Q: The target is a T9SS type A sorting domain-containing protein from an Ignavibacteria bacterium; such domains typically direct proteins out of the cell through the type IX secretion system. What problem does the chosen site pose for a nanobody?

A: It is a mostly greasy strand surface, rich in valine, methionine and alanine, with loops at its edge and only a few polar or charged groups. A binder has to cover the grease with side chains that fit, and still satisfy the polar groups among them. Everything said here about poses and binding comes from a structure prediction model, not from measurement, and real binding may differ.

Q: These are the two starting sequences, each numbered straight along its chain rather than by an antibody scheme.
Target: MSVDEHSIAASPLPTLRLLPNPATGSVRVETGGAEIATVNVVDILGKVLDVPRSGATLDTSMLPAGMYVVMARVNNAVMSAMLMICNP
Starting nanobody: QVQLVESGGGLVQAGDSLRLSCAASGLTSSILYMGWFRQAPGREREFVASIFWRTGTTYGTDSVKGRFAISRDNAKNTMYLQMNSLKPEDTAVYYCAAFTRVDDYSLKQYWGQGTQVTVSS

This is the structural model for those sequences.
Amino acid sequence: MSVDEHSIAASPLPTLRLLPNPATGSVRVETGGAEIATVNVVDILGKVLDVPRSGATLDTSMLPAGMYVVMARVNNAVMSAMLMICNP
Amino acid sequence: QVQLVESGGGLVQAGDSLRLSCAASGLTSSILYMGWFRQAPGREREFVASIFWRTGTTYGTDSVKGRFAISRDNAKNTMYLQMNSLKPEDTAVYYCAAFTRVDDYSLKQYWGQGTQVTVSS
């Protein structure tokens, strides 16, 4: 398990960042240069959603406003980050 | 294998505060995040607030922003919801939930039995 999940702010461990967050139509999954093997988006209840991906970019335009979780395999580690979708 | 026990609900007046607790036991090392949800009669269950367990990152829905605060005590495996400035529209059964990683991309959800919060004017 990665120690970066323990809120160690100074640690240079691989992280999963989502930009922009909140997102309105797309979000880029950033890993500091590490290769992303797979990525999934789940709703707050854990249901896997069909979210189109092109490279590191997720097309979130069809997602209702709300909170989601992005789960990704990066360098053989499984990581997650919270994603907020905002619609005007 | 995660068991959740809520407590702290009750009958209060508008403007009052309550603090809900959710104690987790069992295979708690697998918890990715926990959250509070609520359901009023005749309405769908709605998300209130969540907290990523290992980082402490929190998120709350707009309708409770500034009034409710979610927190955790890692030593006790307990999540809290501090509810301030309560309104009659906050009346609902409040559920805690835990979401565990089963494998790389699979989550399993666990729910408490719920605790009633009633806010009268």

A: The model finds no dependable placement for that nanobody, so its contacts can't be listed. It serves as the first template, and a candidate replaces it only by ranking better.

Q: The first candidate changes one residue in the third binding loop, CDR3: p.Phe99Leu. How does it do?

A: It ranks worse, so the template stays. Neither version has a dependable pose, so contacts can't explain the result. Leucine is still greasy but smaller and not aromatic, which may matter here.

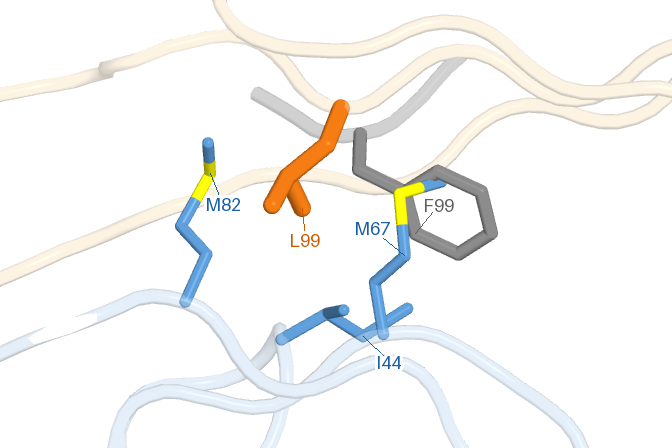
p.Phe99Leu, with the old side chain in gray, the new one in orange and the target's Ile44, Met67 and Met82 in blue. Here and below, any dashes link polar atoms that lie close in one sampled model; the discussion ignores those that don't recur across predictions.

Q: What about two changes further along CDR3, p.Tyr105Pro with p.Gln109Leu?

A: This pair is predicted to bind worse than the template, which is kept. Again there is no reliable pose before or after. Proline stiffens a loop and removes the tyrosine ring, a plausible cost, but the two changes can't be told apart.

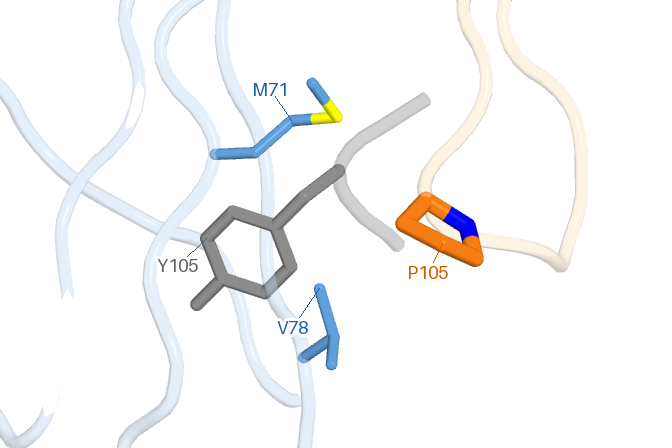
p.Tyr105Pro, drawn with the target's Met71 and Val78.

Q: And two arginines in CDR3, p.Phe99Arg with p.Leu107Arg?

A: The candidate is expected to be a weaker binder, and the template is unchanged. No trustworthy contacts exist on either side of the comparison. Swapping two greasy side chains for two positive charges probably suits a greasy surface poorly, though neither arginine can be blamed alone.

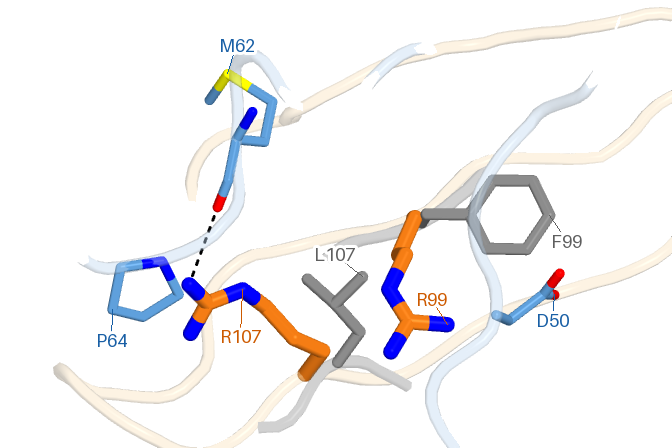
p.Phe99Arg and p.Leu107Arg, drawn with the target's Asp50, Met62 and Pro64.

Q: Does p.Asp104Phe, which trades an acid in CDR3 for an aromatic ring, change the ranking?

A: Hardly: it ranks about level with the template and is not carried forward. The model does now place residue 104, with the phenylalanine against the target's Thr38, Val39, Asn40, Met71, Ala72 and Val78, and its backbone hydrogen-bonded to Asn40. Those visible contacts bring no predicted gain, and they don't show why.

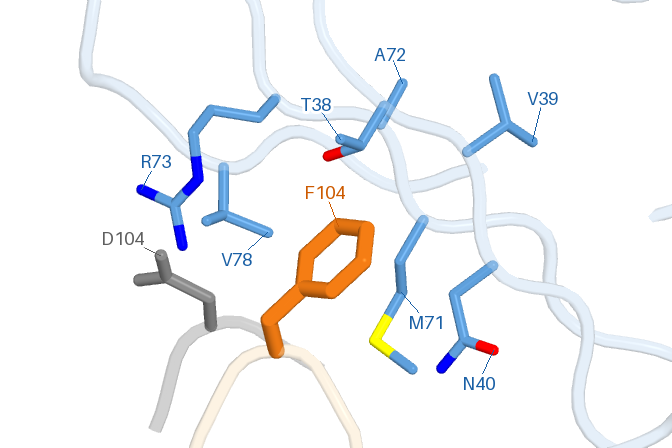
p.Asp104Phe, drawn with the target's Thr38, Val39, Asn40, Met71, Ala72, Arg73 and Val78.

Q: Back at position 99, what does p.Phe99Val do?

A: It ranks worse, and Phe99 remains in the template. The pose is unclear for both versions. Valine is smaller than leucine and also lacks a ring, so the result fits the idea that this position needs aromatic bulk.

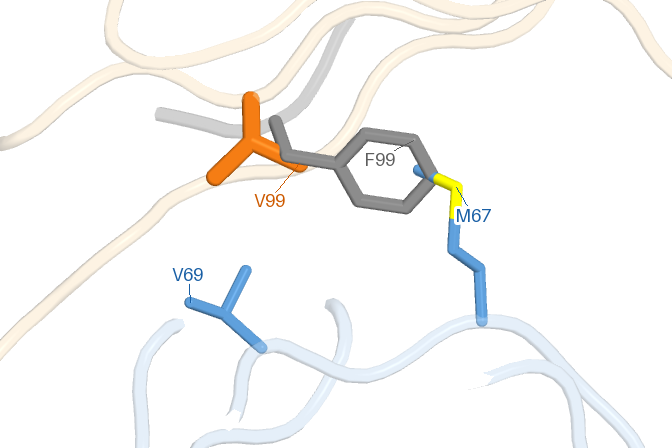
p.Phe99Val, drawn with the target's Met67 and Val69.

Q: Another CDR3 pair is p.Ser106Gly with p.Gln109Val. What is the outcome?

A: It is predicted to bind better and becomes the new template. Where the old residues had no dependable placement, Val109 now lies against the target's Ile44 and Leu45, while Gly106 makes only slight contact with Val48 and Met71. A greasy side chain plausibly suits Ile44 and Leu45 better than a polar glutamine, but the pair was never split.

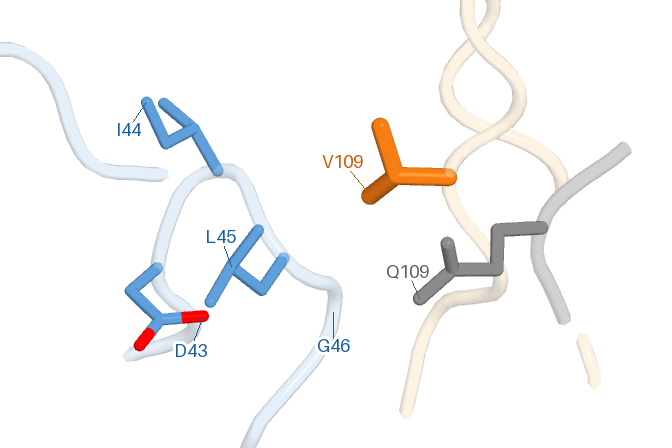
p.Gln109Val, drawn with the target's Asp43, Ile44, Leu45 and Gly46.

Q: On that template, what follows from p.Asp104Asn, which removes a negative charge but keeps nearly the same shape?

A: The change ranks worse and is dropped. In the template, Asp104 forms a salt bridge with the target's Arg73 and touches Val78; with asparagine, the model no longer gives a clear pose. Losing the charge that pairs with Arg73 is the likely reason.

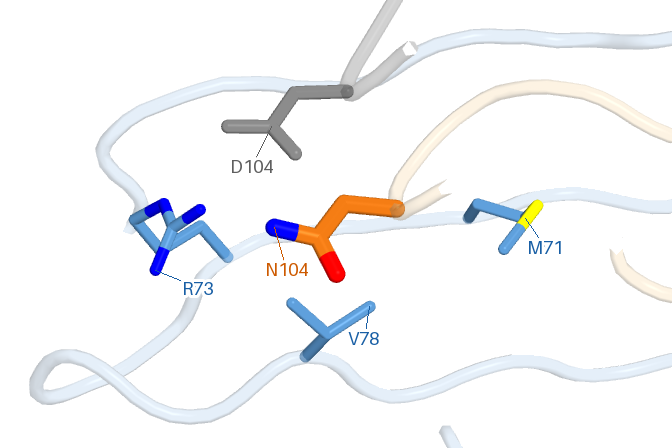
p.Asp104Asn, drawn with the target's Met71, Arg73 and Val78.

Q: Moving to the second loop, CDR2, how does p.Phe52Met fare?

A: It ranks far better, so Met52 joins the template. Its own contacts are slight: Phe52 grazes the target's Ser80, and Met52 grazes Thr15. The whole pose shifts, however, bringing the binder's Leu32 and Arg101 against the target's Leu13, while Arg101 leaves Val78. The benefit may come from this resettling, which the less bulky methionine could allow.

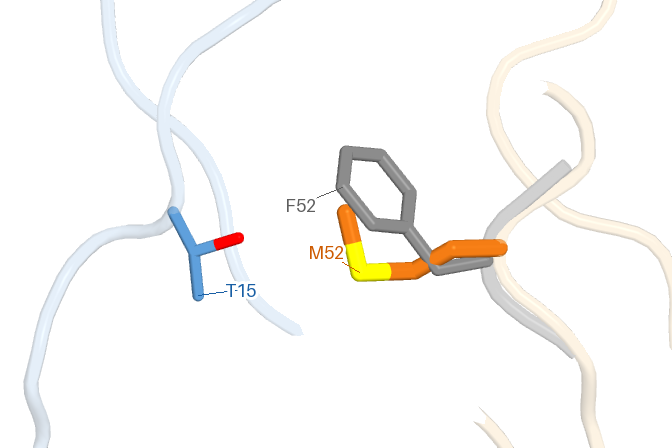
p.Phe52Met, drawn with the target's Thr15.

Q: Position 99 has lost out as leucine and valine. What if the ring is kept, as in p.Phe99Tyr?

A: This candidate is expected to be a much weaker binder, and the template keeps Phe99. The phenylalanine rests against the target's Ile44 and Val69; the tyrosine keeps only Val69. Nearby, Val109 gives up Ile44 for Gly46. The added hydroxyl is probably unwelcome in such greasy surroundings.

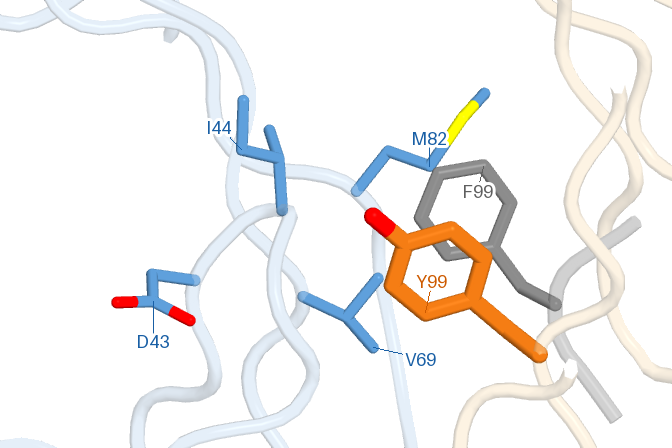
p.Phe99Tyr, drawn with the target's Asp43, Ile44, Val69 and Met82.

Q: Does p.Ser29Leu, in the first loop, CDR1, matter?

A: Not noticeably: it ranks about the same, and the template keeps Ser29. The serine lightly touches the target's Ala9 and Ala10, and the leucine lightly touches Ile8. With so little contact either way, a small effect is unsurprising.

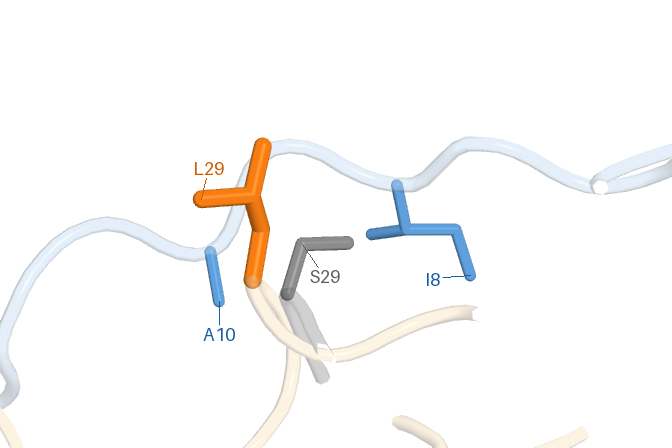
p.Ser29Leu, drawn with the target's Ile8 and Ala10.

Q: How does the pair p.Ser30Thr in CDR1 and p.Val109Thr in CDR3 do?

A: It ranks far worse and is not kept. Residue 30 has no steady target contact before or after. Thr109 gains side-chain hydrogen bonds to the backbone of the target's Ile44 and Gly46 but loses Leu45. Tyr33 also gains a bond to the backbone of Met82, while Phe99 loses Val69 and Trp111 loses its bond to the backbone of Ile44. The new polar contacts apparently don't repay what is lost.

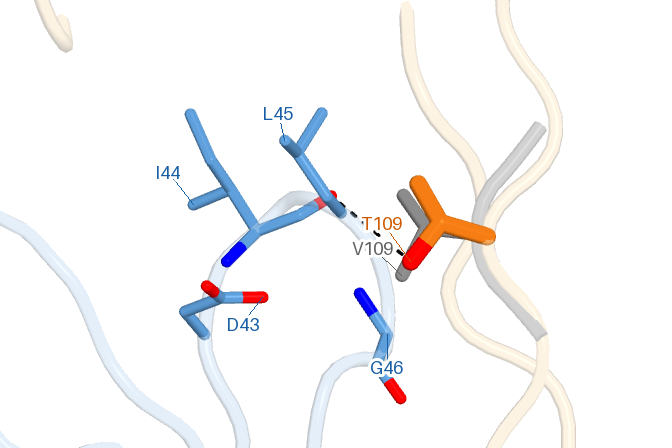
p.Val109Thr, drawn with the target's Asp43, Ile44, Leu45 and Gly46.

Q: If the side chain at 109 stays greasy but grows, as in p.Val109Ile, here with p.Ser50Thr in CDR2?

A: The pair is predicted to bind far worse, leaving the template as it was. Residue 50 touches the target's Met82 in both versions. Ile109 keeps Ile44 and Leu45 and adds Gly46, yet the pose shifts and Trp111 loses its bond to the backbone of Ile44. The extra bulk may disturb a close fit, but Thr50 could contribute too.

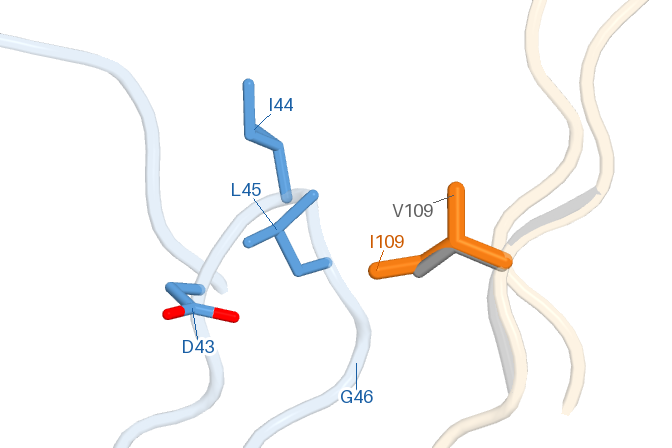
p.Val109Ile, drawn with the target's Asp43, Ile44, Leu45 and Gly46.

Q: And p.Val109Thr again, this time with p.Ser29Pro in CDR1?

A: Again the candidate ranks far worse, and the template holds. Pro29 sits more firmly on the target's Ala9. Thr109 keeps Ile44 and Leu45 and gains a side-chain bond to the backbone of Ile44, but Phe99 loses Val69 and Trp111 its bond to Ile44. Both pairs containing Thr109 do badly, which points towards threonine's polarity without proving it.

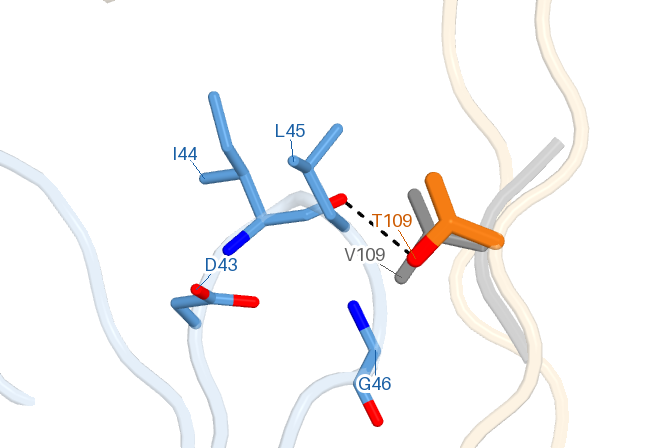
p.Val109Thr, from the pair with p.Ser29Pro, drawn with the target's Asp43, Ile44, Leu45 and Gly46.

Q: What happens with p.Arg54Ser in CDR2 and p.Tyr105Leu in CDR3?

A: They rank better together, and both enter the template. Residue 54 touches the target's Pro12 before and after. At 105 the backbone bond to Asn40 survives, and the leucine adds contact with Thr38, Met71, Ala72 and Val78. Leu32 gains Met71 and Arg101 gains Val78, while Asp104 loses Val78 and Leu107 loses Met71. Leucine's greasy fit is a reasonable explanation, though the serine may share the credit.

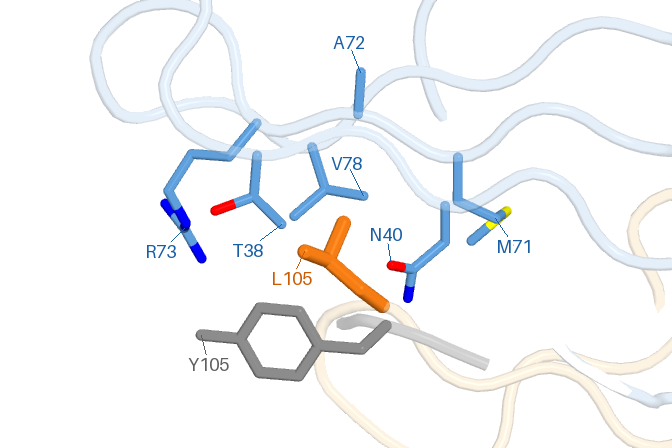
p.Tyr105Leu, drawn with the target's Thr38, Asn40, Met71, Ala72, Arg73 and Val78.

Q: With Leu105 in place, what do p.Leu105Pro and p.Leu107Arg do together?

A: The pair is expected to bind far more weakly and is rejected. Leu105 had its greasy contacts and backbone bond to Asn40, and Leu107 lay against the target's Val42 and Val69; now neither residue has a dependable placement. A rigid proline and a charge facing valines are both plausible culprits, and they can't be separated.

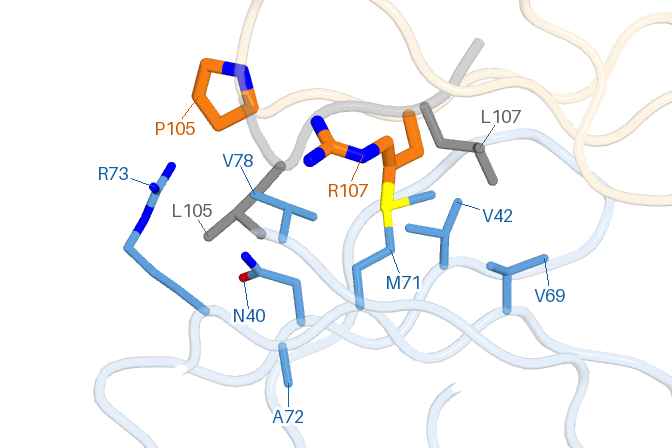
p.Leu105Pro and p.Leu107Arg, drawn with the target's Asn40, Val42, Val69, Met71, Ala72, Arg73 and Val78.

Q: How does p.Val109Leu do as a single change?

A: It ranks far worse, so Val109 stays. Leu109 keeps the target's Ile44 but loses Leu45. Elsewhere, Phe99 trades Ile44 for Met82, Tyr59 loses Met84 and Trp111 loses its bond to the backbone of Ile44. New contacts at Ala10, from Ser29 and Leu32, don't compensate. Here the change stands alone, so the larger side chain itself seems to be the trouble.

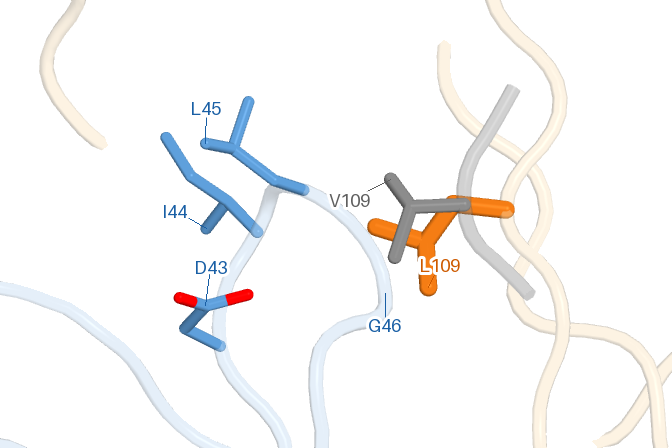
p.Val109Leu, drawn with the target's Asp43, Ile44, Leu45 and Gly46.

Q: And p.Tyr33Phe in CDR1 with p.Leu105Phe in CDR3?

A: The candidate is predicted to bind far worse, and the template is retained. Phe33 keeps the target's Val69, Ala81 and Met82 but loses the hydrogen bonds to Ser80 and to the backbone of Ala81. Phe105 reaches more residues, adding Asn40 and Arg73, yet loses its backbone bond to Asn40; Trp111's bond to Ile44 goes too. Lost hydrogen bonding probably outweighs the added ring, with the blame shared between the changes.

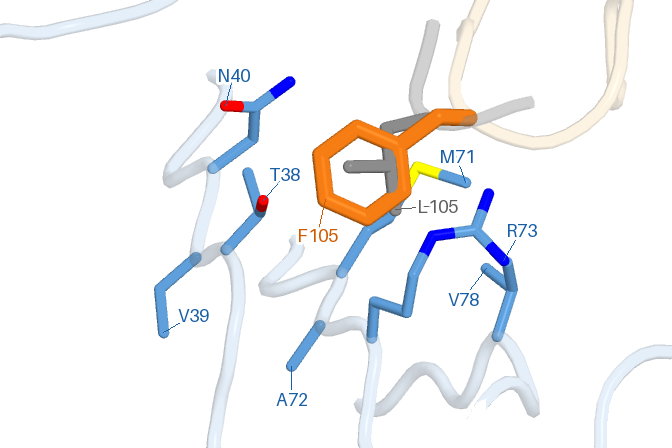
p.Leu105Phe, drawn with the target's Thr38, Val39, Asn40, Met71, Ala72, Arg73 and Val78.

Q: Which design is the overall best?

A: The template that stands now, carrying p.Phe52Met, p.Arg54Ser, p.Tyr105Leu, p.Ser106Gly and p.Gln109Val. It ranks far better than the start, and the model now places it with confidence.
Final nanobody: QVQLVESGGGLVQAGDSLRLSCAASGLTSSILYMGWFRQAPGREREFVASIMWSTGTTYGTDSVKGRFAISRDNAKNTMYLQMNSLKPEDTAVYYCAAFTRVDDLGLKVYWGQGTQVTVSS

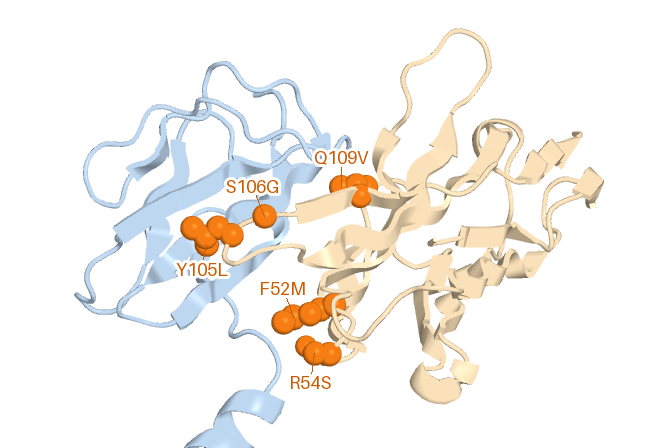
The whole final complex, with the target in pale blue, the binder in pale orange and the side chains that differ from the start as orange spheres.

Q: What, then, does this target want from a binder?

A: The predictions favor a greasy CDR3 with closely fitted sizes. Position 99 wants phenylalanine, against the target's Ile44, Met67 and Val69: leucine, valine and tyrosine all lose out alone, and arginine does in a pair. Position 109 wants valine, against Ile44 and Leu45. Leucine fails there alone, and isoleucine and threonine fail in pairs; each time Trp111 loses its bond to the backbone of Ile44.

Leucine looks best at 105, and leucine at 107 suits Val42 and Val69, while proline at 105 and arginine at 107 are best avoided; the evidence for both positions comes from pairs. Asp104 is worth keeping opposite Arg73, since asparagine ranks worse, although phenylalanine made little difference in the starting design.

Outside CDR3, Tyr33 should probably keep its hydroxyl, for Ser80 and the backbone of Ala81. Methionine at 52 is strongly favored over phenylalanine, despite its slight contacts. The broader lesson is that more contacts, or more hydrogen bonds, don't guarantee a better predicted binder: a change also has to leave its neighbors' contacts intact.